# Nanobody variants against a Fido domain-containing protein

A loop methionine stands out in this site on a Fido domain-containing protein from Hyphomicrobiales. A histidine shares its loop, and a positively charged stretch of helix follows.

Target sequence: MSGWRFLDREIALAIHEHVLAAHGGSVGVISEEALEGALRRPLDLARAAPRCDAARLAAATAAGFIRNHPFMQGKKRVALVALELFLADNGYDLAASDEELFVVMSQFAGREIEEEVLAGWVRDHVVSRAARGDRMRA

Starting nanobody (VHH) sequence: QWQLVESGGGLVQAGGSLRLSCTASGFTSRIEAVGWYRQTAGNEREWVAFIFDDGITHYADSVKGRFTISRDNAKNTVYLQMNSLKPEDTAVYYCAATTFDNGDTLHWGQGTPVTVSS

The two are predicted to dock like this:
Amino acid sequence: MSGWRFLDREIALAIHEHVLAAHGGSVGVISEEALEGALRRPLDLARAAPRCDAARLAAATAAGFIRNHPFMQGKKRVALVALELFLADNGYDLAASDEELFVVMSQFAGREIEEEVLAGWVRDHVVSRAARGDRMRA
Amino acid sequence: QWQLVESGGGLVQAGGSLRLSCTASGFTSRIEAVGWYRQTAGNEREWVAFIFDDGITHYADSVKGRFTISRDNAKNTVYLQMNSLKPEDTAVYYCAATTFDNGDTLHWGQGTPVTVSS
Repeated sequence: MSGWRFLDREIALAIHEHVLAAHGGSVGVISEEALEGALRRPLDLARAAPRCDAARLAAATAAGFIRNHPFMQGKKRVALVALELFLADNGYDLAASDEELFVVMSQFAGREIEEEVLAGWVRDHVVSRAARGDRMRA
Repeated sequence: QWQLVESGGGLVQAGGSLRLSCTASGFTSRIEAVGWYRQTAGNEREWVAFIFDDGITHYADSVKGRFTISRDNAKNTVYLQMNSLKPEDTAVYYCAATTFDNGDTLHWGQGTPVTVSS
């Protein structure tokens, strides 16, 4: 039984609406099955590998939106926001700019790197909020 | 200058078949997905079918089992095989594409009309 907080359908749709509004897109979900599969991907991973860290599950969260193509427009930006929100919901921040994350997400989407490499990059840039709280008070 | 050119539309009797083609040219970025929308008078364009660069396909529920999307990469052409056509499939069919560079803009063809008579 994992203690992780995972994104649900309502949050994913809200992220997508936000991305479309910011970038001018107009077309929403193209496959409900693909969206359901994308949302299930990190849950299935956590069940199969209970010792997964936040970085690995964050990468799986992003990967679902990239590999299943649930949205026609804005999937890389949805994956980026979904990854950041998963980390935030679980007590972590990403110490990287949105531009840096978009570059690595584009490499993943274009198959220049695999999911485990994406997870490694996230792991190198994630900061726990408990540790960050101490750092910010210093 | 990029282009998406549709062909294959026309008039067909209910129960019949048509094959639409969409040929892409002039794109400076790698195409991520190509597919089809359709529009009837007074309505918004509705999504029909898409094929992605990795070969994954998605179909609208209204066309599953009747329509098949496929790709010939050598010709930069995507096909929509439409079988068991119904009068409700009557619409202008638009080819649409996305590219990897940002994925935020749908590129649209001019449309090809399809009429299915009862």

All structures here are modeled, and every statement about binding is a prediction drawn from them, not a measurement. Numbering is sequential along each chain and follows no antibody scheme.

At the start, the binder's CDR2 lies against target Ile30, His69 and Met72. CDR1 reaches target Lys75, while CDR3 runs along target Gln73 to Arg77.

## 1. Gly103→Leu

Once Gly103→Leu is introduced, the predicted interaction with the target persists essentially unaltered. This CDR3 glycine makes a backbone hydrogen bond with target Gly74, whereas leucine rests against target Lys76. Elsewhere, binder Asp53 gains a salt bridge to target Arg111, and binder Phe52 leaves target Ile30. The exchanges appear to cancel, and the starting sequence remains the working design.

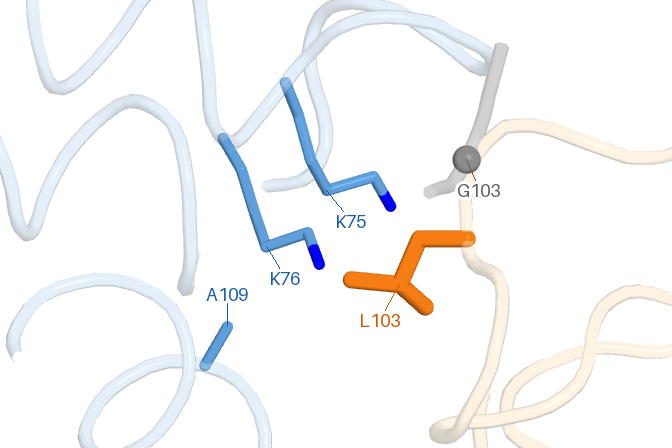
Gly103→Leu, with the old residue in gray, the new one in orange, and target Lys75, Lys76 and Ala109 in blue. Dashes in these pictures mark polar contacts in a single prediction; some don't hold up in repeat predictions, and the text doesn't count them.

## 2. Leu106→Lys

Under Leu106→Lys, predicted affinity moves downward. The CDR3 leucine packs against target Gln73, but the lysine variant cannot be placed reliably. Added positive charge may be unwelcome near this basic stretch of the target.

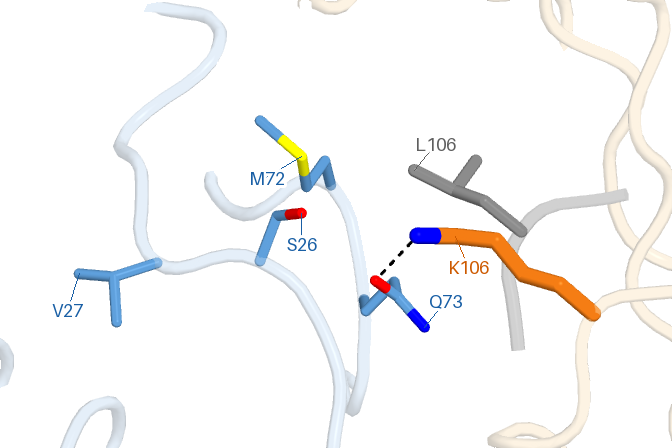
Leu106→Lys with target Ser26, Val27, Met72 and Gln73.

## 3. Leu106→Ser

The expected effect of Leu106→Ser is weaker binding. Serine keeps no lasting contact with the target, and binder Asp104 loses its salt bridge to target Arg77. The side chain is probably too small to replace leucine against target Gln73.

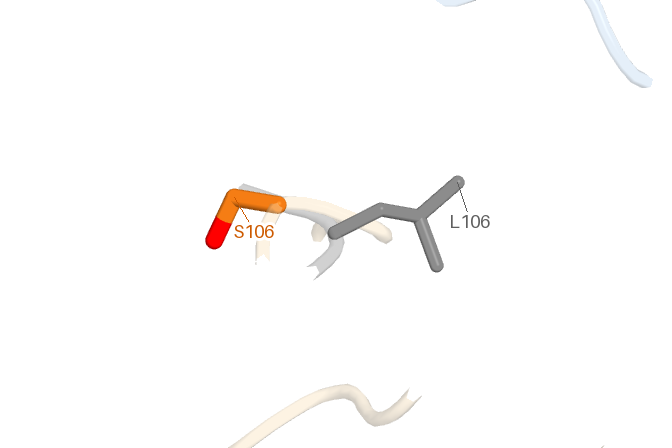
Leu106→Ser, with the old binder laid onto the new pose and no target residue near enough to draw.

## 4. Phe52→Trp

Modeled binding after Phe52→Trp is on par with that of the working design. Either ring at this CDR2 position sits against target Ile30, His69 and Met72. The larger one seems to fit without finding new partners, so phenylalanine stays.

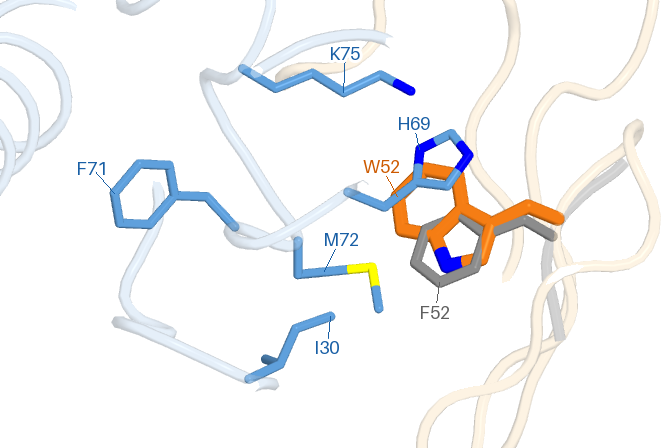
Phe52→Trp among target Ile30, His69, Phe71, Met72 and Lys75.

## 5. Asp104→Thr/Leu106→Ser

With Asp104→Thr/Leu106→Ser in place, predicted binding falls sharply. In the working design, Asp104 touches target His23, pairs with target Arg77 and hydrogen-bonds through its backbone to target Gln73, which binder Leu106 also contacts. The variant's pose is uncertain. Removing the negative charge plausibly compounds the cost of serine, though the threonine is not tested alone.

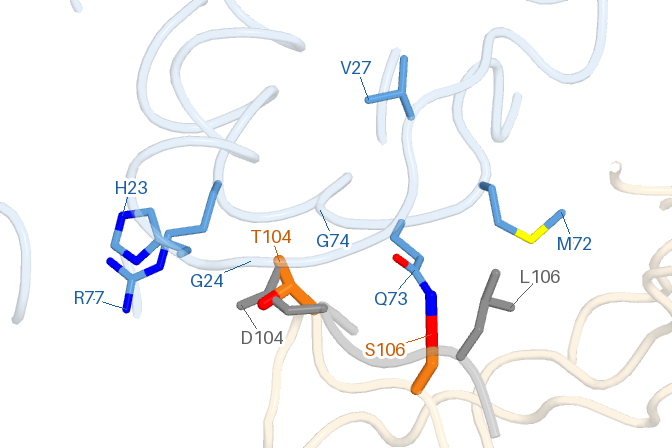
Asp104→Thr/Leu106→Ser with target residues including His23, Gln73 and Arg77.

## 6. Ile56→Asn

Ile56→Asn on the binder takes computed binding down from that of the working design. This CDR2 isoleucine leans on target His69, and the model settles on no dependable arrangement for asparagine. A polar amide is probably a poorer cover for the histidine ring.

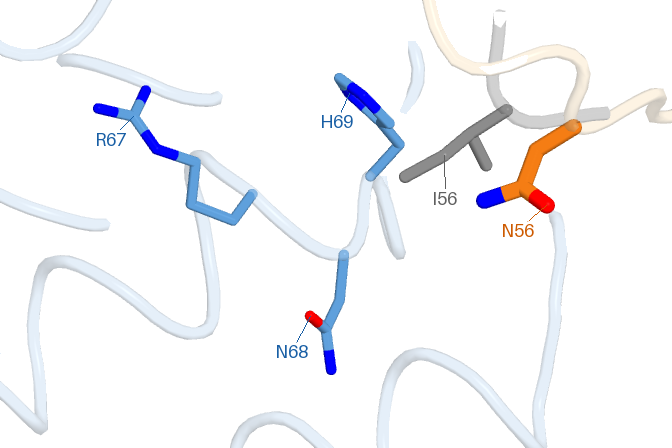
Ile56→Asn beside target Arg67, Asn68 and His69.

## 7. Glu32→Asp/Leu106→Thr

Once Glu32→Asp/Leu106→Thr is introduced, the modeled interaction holds at about the same strength. In CDR1, the shorter aspartate keeps the salt bridge to target Lys75 but gives up glutamate's packing against it. Threonine trades packing for a hydrogen bond to target Gln73, while binder Asp104 loses its bridge to target Arg77. Both mutated positions keep their partners, which may explain the tolerance. Neither mutation is carried forward.

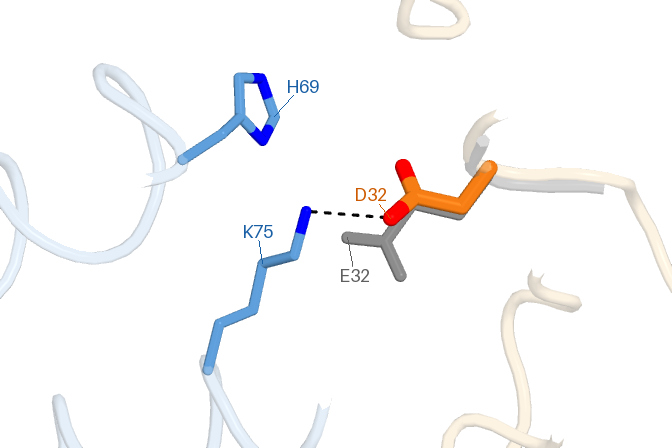
Glu32→Asp with target His69 and Lys75.

## 8. Thr98→Trp

Under Thr98→Trp, computed affinity drops steeply. The CDR3 threonine only grazes target Met72, and the tryptophan variant has no trustworthy pose. There may be too little room here for an indole ring.

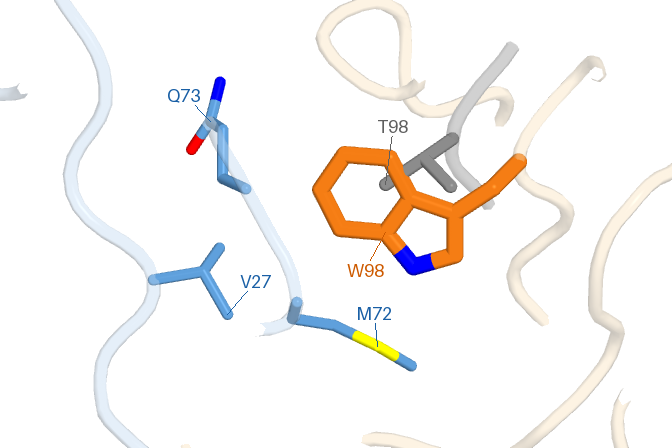
Thr98→Trp near target Val27, Met72 and Gln73.

## 9. Asp101→Tyr/Leu106→Tyr

The predicted effect of Asp101→Tyr/Leu106→Tyr is much weaker binding. Beforehand, binder Asp101 brushes target Lys76 and binder Leu106 rests on target Gln73. Neither tyrosine can be located with confidence. Added bulk or the loss of an acid near the lysine could be responsible, and the two mutations cannot be judged separately.

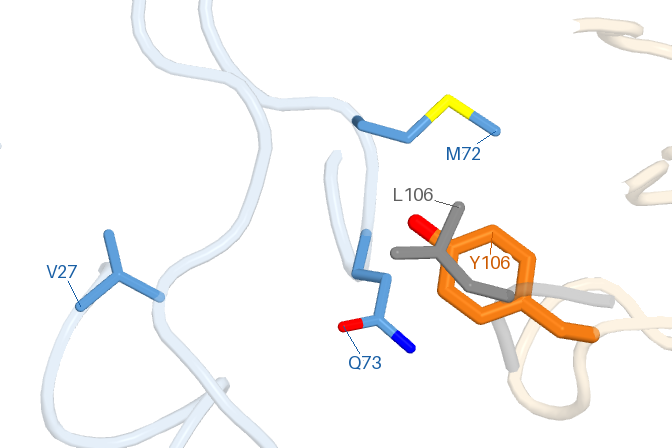
Leu106→Tyr near target Val27, Met72 and Gln73.

## 10. Leu106→Thr

Predicted binding after Leu106→Thr alone roughly matches that of the working design, which keeps its leucine. A hydrogen bond again replaces packing at target Gln73, and the backbone of binder Asp101 gains a hydrogen bond to target Lys76. Binder Asp104 loses its bridge to target Arg77, just as with serine at 106. Keeping hold of target Gln73 therefore seems to be what separates threonine from serine.

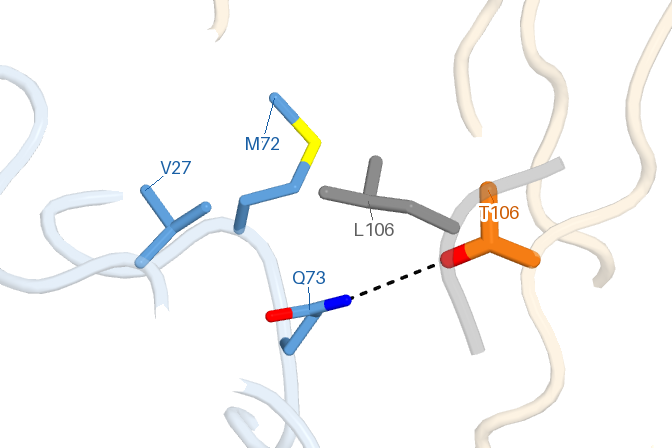
Leu106→Thr with target Val27, Met72 and Gln73.

## 11. Ala33→Met

With Ala33→Met in place, modeled binding falls. The CDR1 alanine scarcely reaches target Met72, whereas methionine packs against it, and binder Phe50 gains contact with target Ile30. However, binder His58 stops packing against target His69, and binder Asp104 loses its pairing with target Arg77. The longer side chain may win local contact by shifting the rest of the interface.

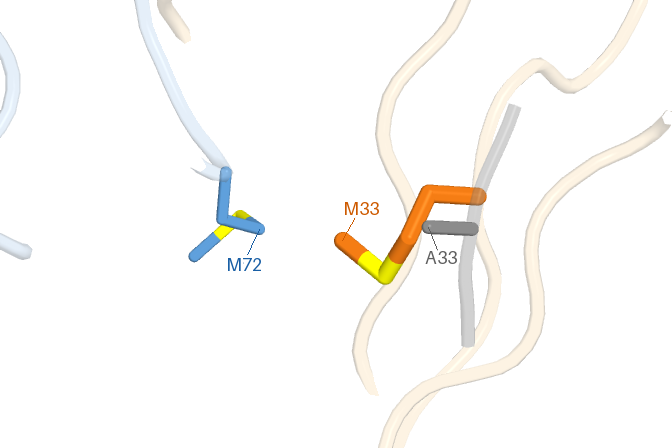
Ala33→Met beside target Met72.

## 12. Phe52→Gln

Phe52→Gln puts expected binding far below that of the working design. Phenylalanine contacts target Ile30, His69 and Met72, while glutamine yields no well-defined pose. Since tryptophan is tolerated, this patch appears to need a large, mostly nonpolar side chain.

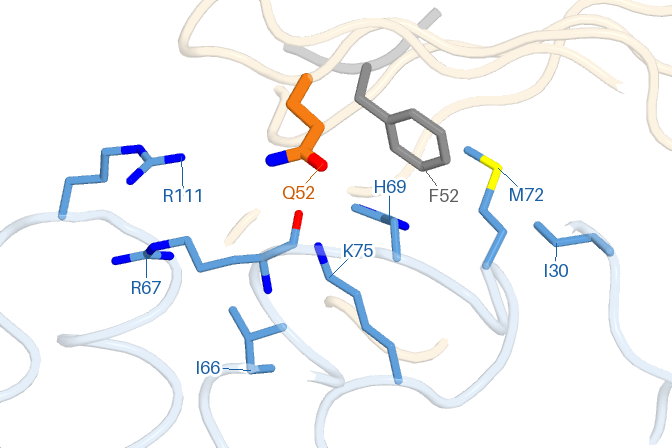
Phe52→Gln among target residues including Ile30, His69 and Met72.

## 13. Asp104→Glu

Once Asp104→Glu is introduced, the predicted interaction strengthens. Aspartate's contacts with target His23 and Arg77 give way to packing along target Gln73, Gly74 and Lys76, with hydrogen bonds to the backbone of target Gly74 and Lys75. The extra methylene probably lets the carboxylate reach those backbone amides. Binder Asn102 also meets target Phe102, and the backbone of binder Asp101 bonds to target Lys76. This variant becomes the working design.

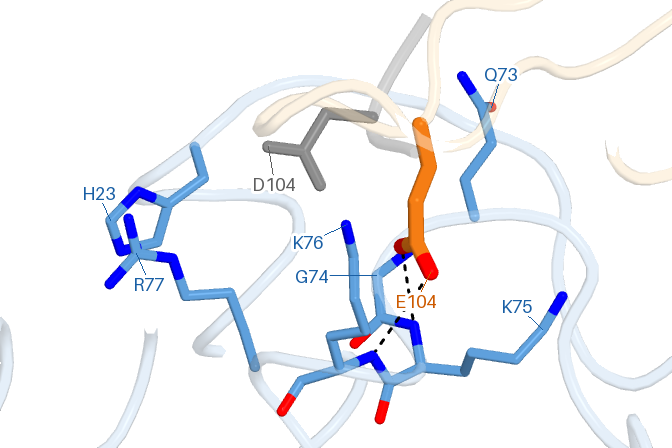
Asp104→Glu with target His23 and Gln73 through Arg77.

## 14. Thr98→Ser/Asn102→Arg

Under Thr98→Ser/Asn102→Arg, modeled affinity moves upward. Arginine retains asparagine's contact with target Phe102 and adds a salt bridge to target Glu99, although it sits near the like charge of target Arg77. Binder Thr98 by now packs against target Met72. Serine hardly touches that methionine, but binder Ala33 and Leu106 close in on it. Binder Arg30 loses its hydrogen bond to the backbone of target Gly110.

The new salt bridge is a plausible source of the gain, though this variant alone cannot assign credit. Both mutations enter the working design.

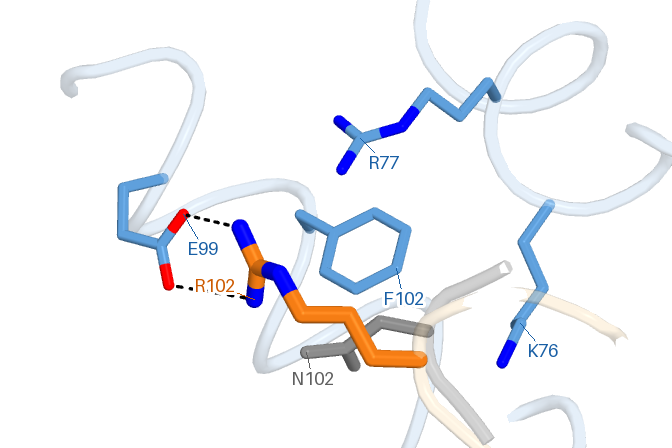
Asn102→Arg with target Lys76, Arg77, Glu99 and Phe102.

## 15. Gly103→Asp

The expected effect of Gly103→Asp is stronger binding. Glycine has no stable target partner at this stage, whereas aspartate forms a salt bridge with target Arg77. It may also ease repulsion between that arginine and binder Arg102. Binder framework residue Lys64 gains a bridge to target Glu33, while binder Ala33 and Phe52 stop packing against target Met72. The mutation is carried forward.

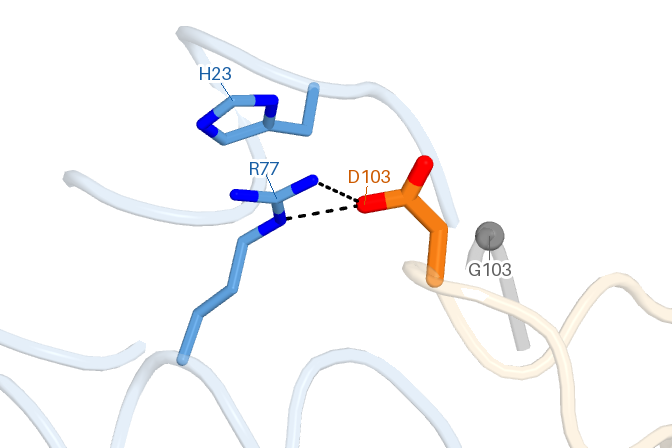
Gly103→Asp with target His23 and Arg77.

## 16. Arg102→Asn

Computed binding after Arg102→Asn is worse than that of the working design. Asparagine holds neither target Glu99 nor target Phe102. Its neighbors suffer too: binder Asp103 loses its bridge to target Arg77, and binder Asp101 and Glu104 lose hydrogen bonds to target Lys76 and Gly74, respectively. New contacts, including a bridge from binder Asp54 to target Arg111, do not appear to compensate. Arginine stays, and may help position the whole CDR3 tip.

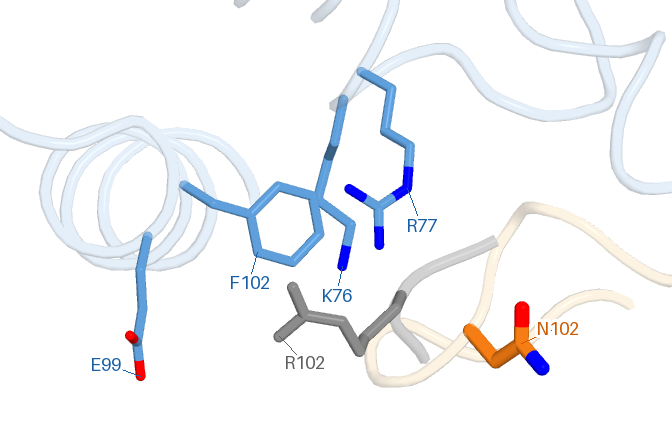
Arg102→Asn with target Lys76, Arg77, Glu99 and Phe102.

## 17. Phe50→Tyr

With Phe50→Tyr in place, predicted binding falls. Either ring at this CDR2 position lies against target Met72, and binder Phe52 regains contact there, so the contacts do not explain the decline. Partial burial of the hydroxyl is one possibility. Phenylalanine is retained.

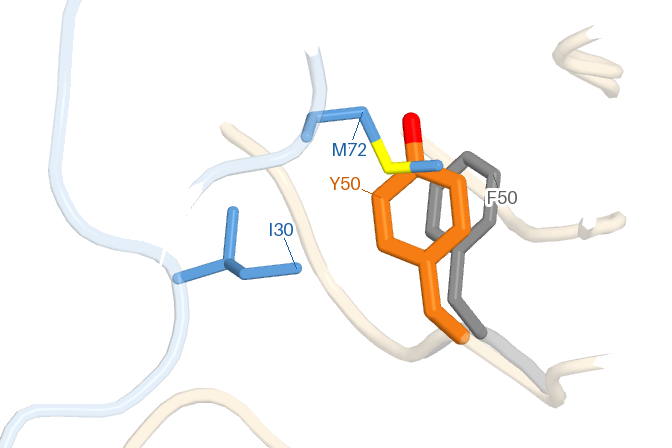
Phe50→Tyr beside target Ile30 and Met72.

## 18. Ser98→Thr

Ser98→Thr leaves modeled binding about level with that of the working design. Threonine packs against target Met72, which serine only skims, and binder Phe52 gains contact with that methionine as binder Leu106 loses it. Either small residue seems acceptable, pointing to arginine as the source of the gain in variant 14. Serine stays.

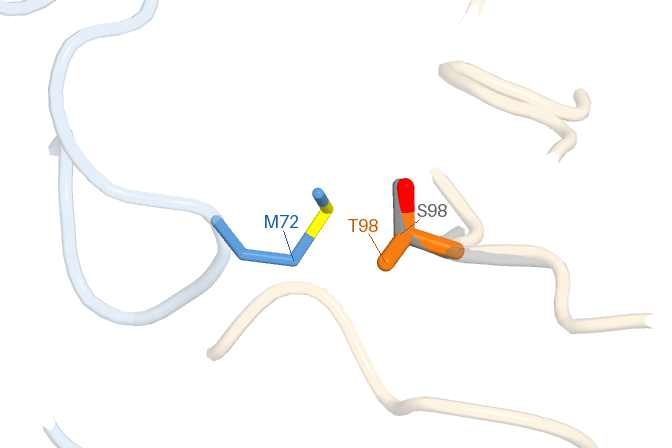
Ser98→Thr beside target Met72.

## The resulting design

The best design overall is variant 15, which carries Thr98→Ser/Asn102→Arg/Gly103→Asp/Asp104→Glu. Its interface is modeled with confidence, and its predicted binding is far stronger than that of the start.

Final sequence: QWQLVESGGGLVQAGGSLRLSCTASGFTSRIEAVGWYRQTAGNEREWVAFIFDDGITHYADSVKGRFTISRDNAKNTVYLQMNSLKPEDTAVYYCAASTFDRDETLHWGQGTPVTVSS

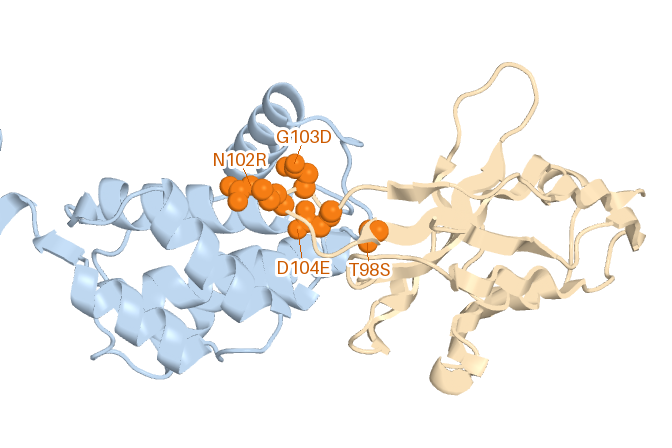
The whole final complex, with the target in pale blue, the binder in pale orange, and side chains that differ from the start as orange spheres.

## What this target wants from a binder

The predictions favor a largely nonpolar CDR2 face over target Ile30, His69 and Met72. On the binder, that means phenylalanine at 50, phenylalanine or tryptophan at 52, and isoleucine at 56. Binder Trp47, Asp54 and His58 also contact this patch, but are never varied.

In CDR3, they favor precisely placed charges: Arg102 for target Glu99 and Phe102, Asp103 for target Arg77, and Glu104 for the target backbone from Gly74 to Lys76 and the charge of Lys76. Binder position 106 does best when it engages target Gln73, as leucine and threonine do. Serine or threonine suits binder position 98, and either acid at binder position 32 appears able to hold target Lys75.

The predictions argue against bulk at binder positions 33 and 98, polar amides at 52 and 56, tyrosine at 50, and lysine or serine at 106. They also disfavor tyrosines at 101 and 106 together. A binder residue that only lightly touches target Met72 does not necessarily have room to grow.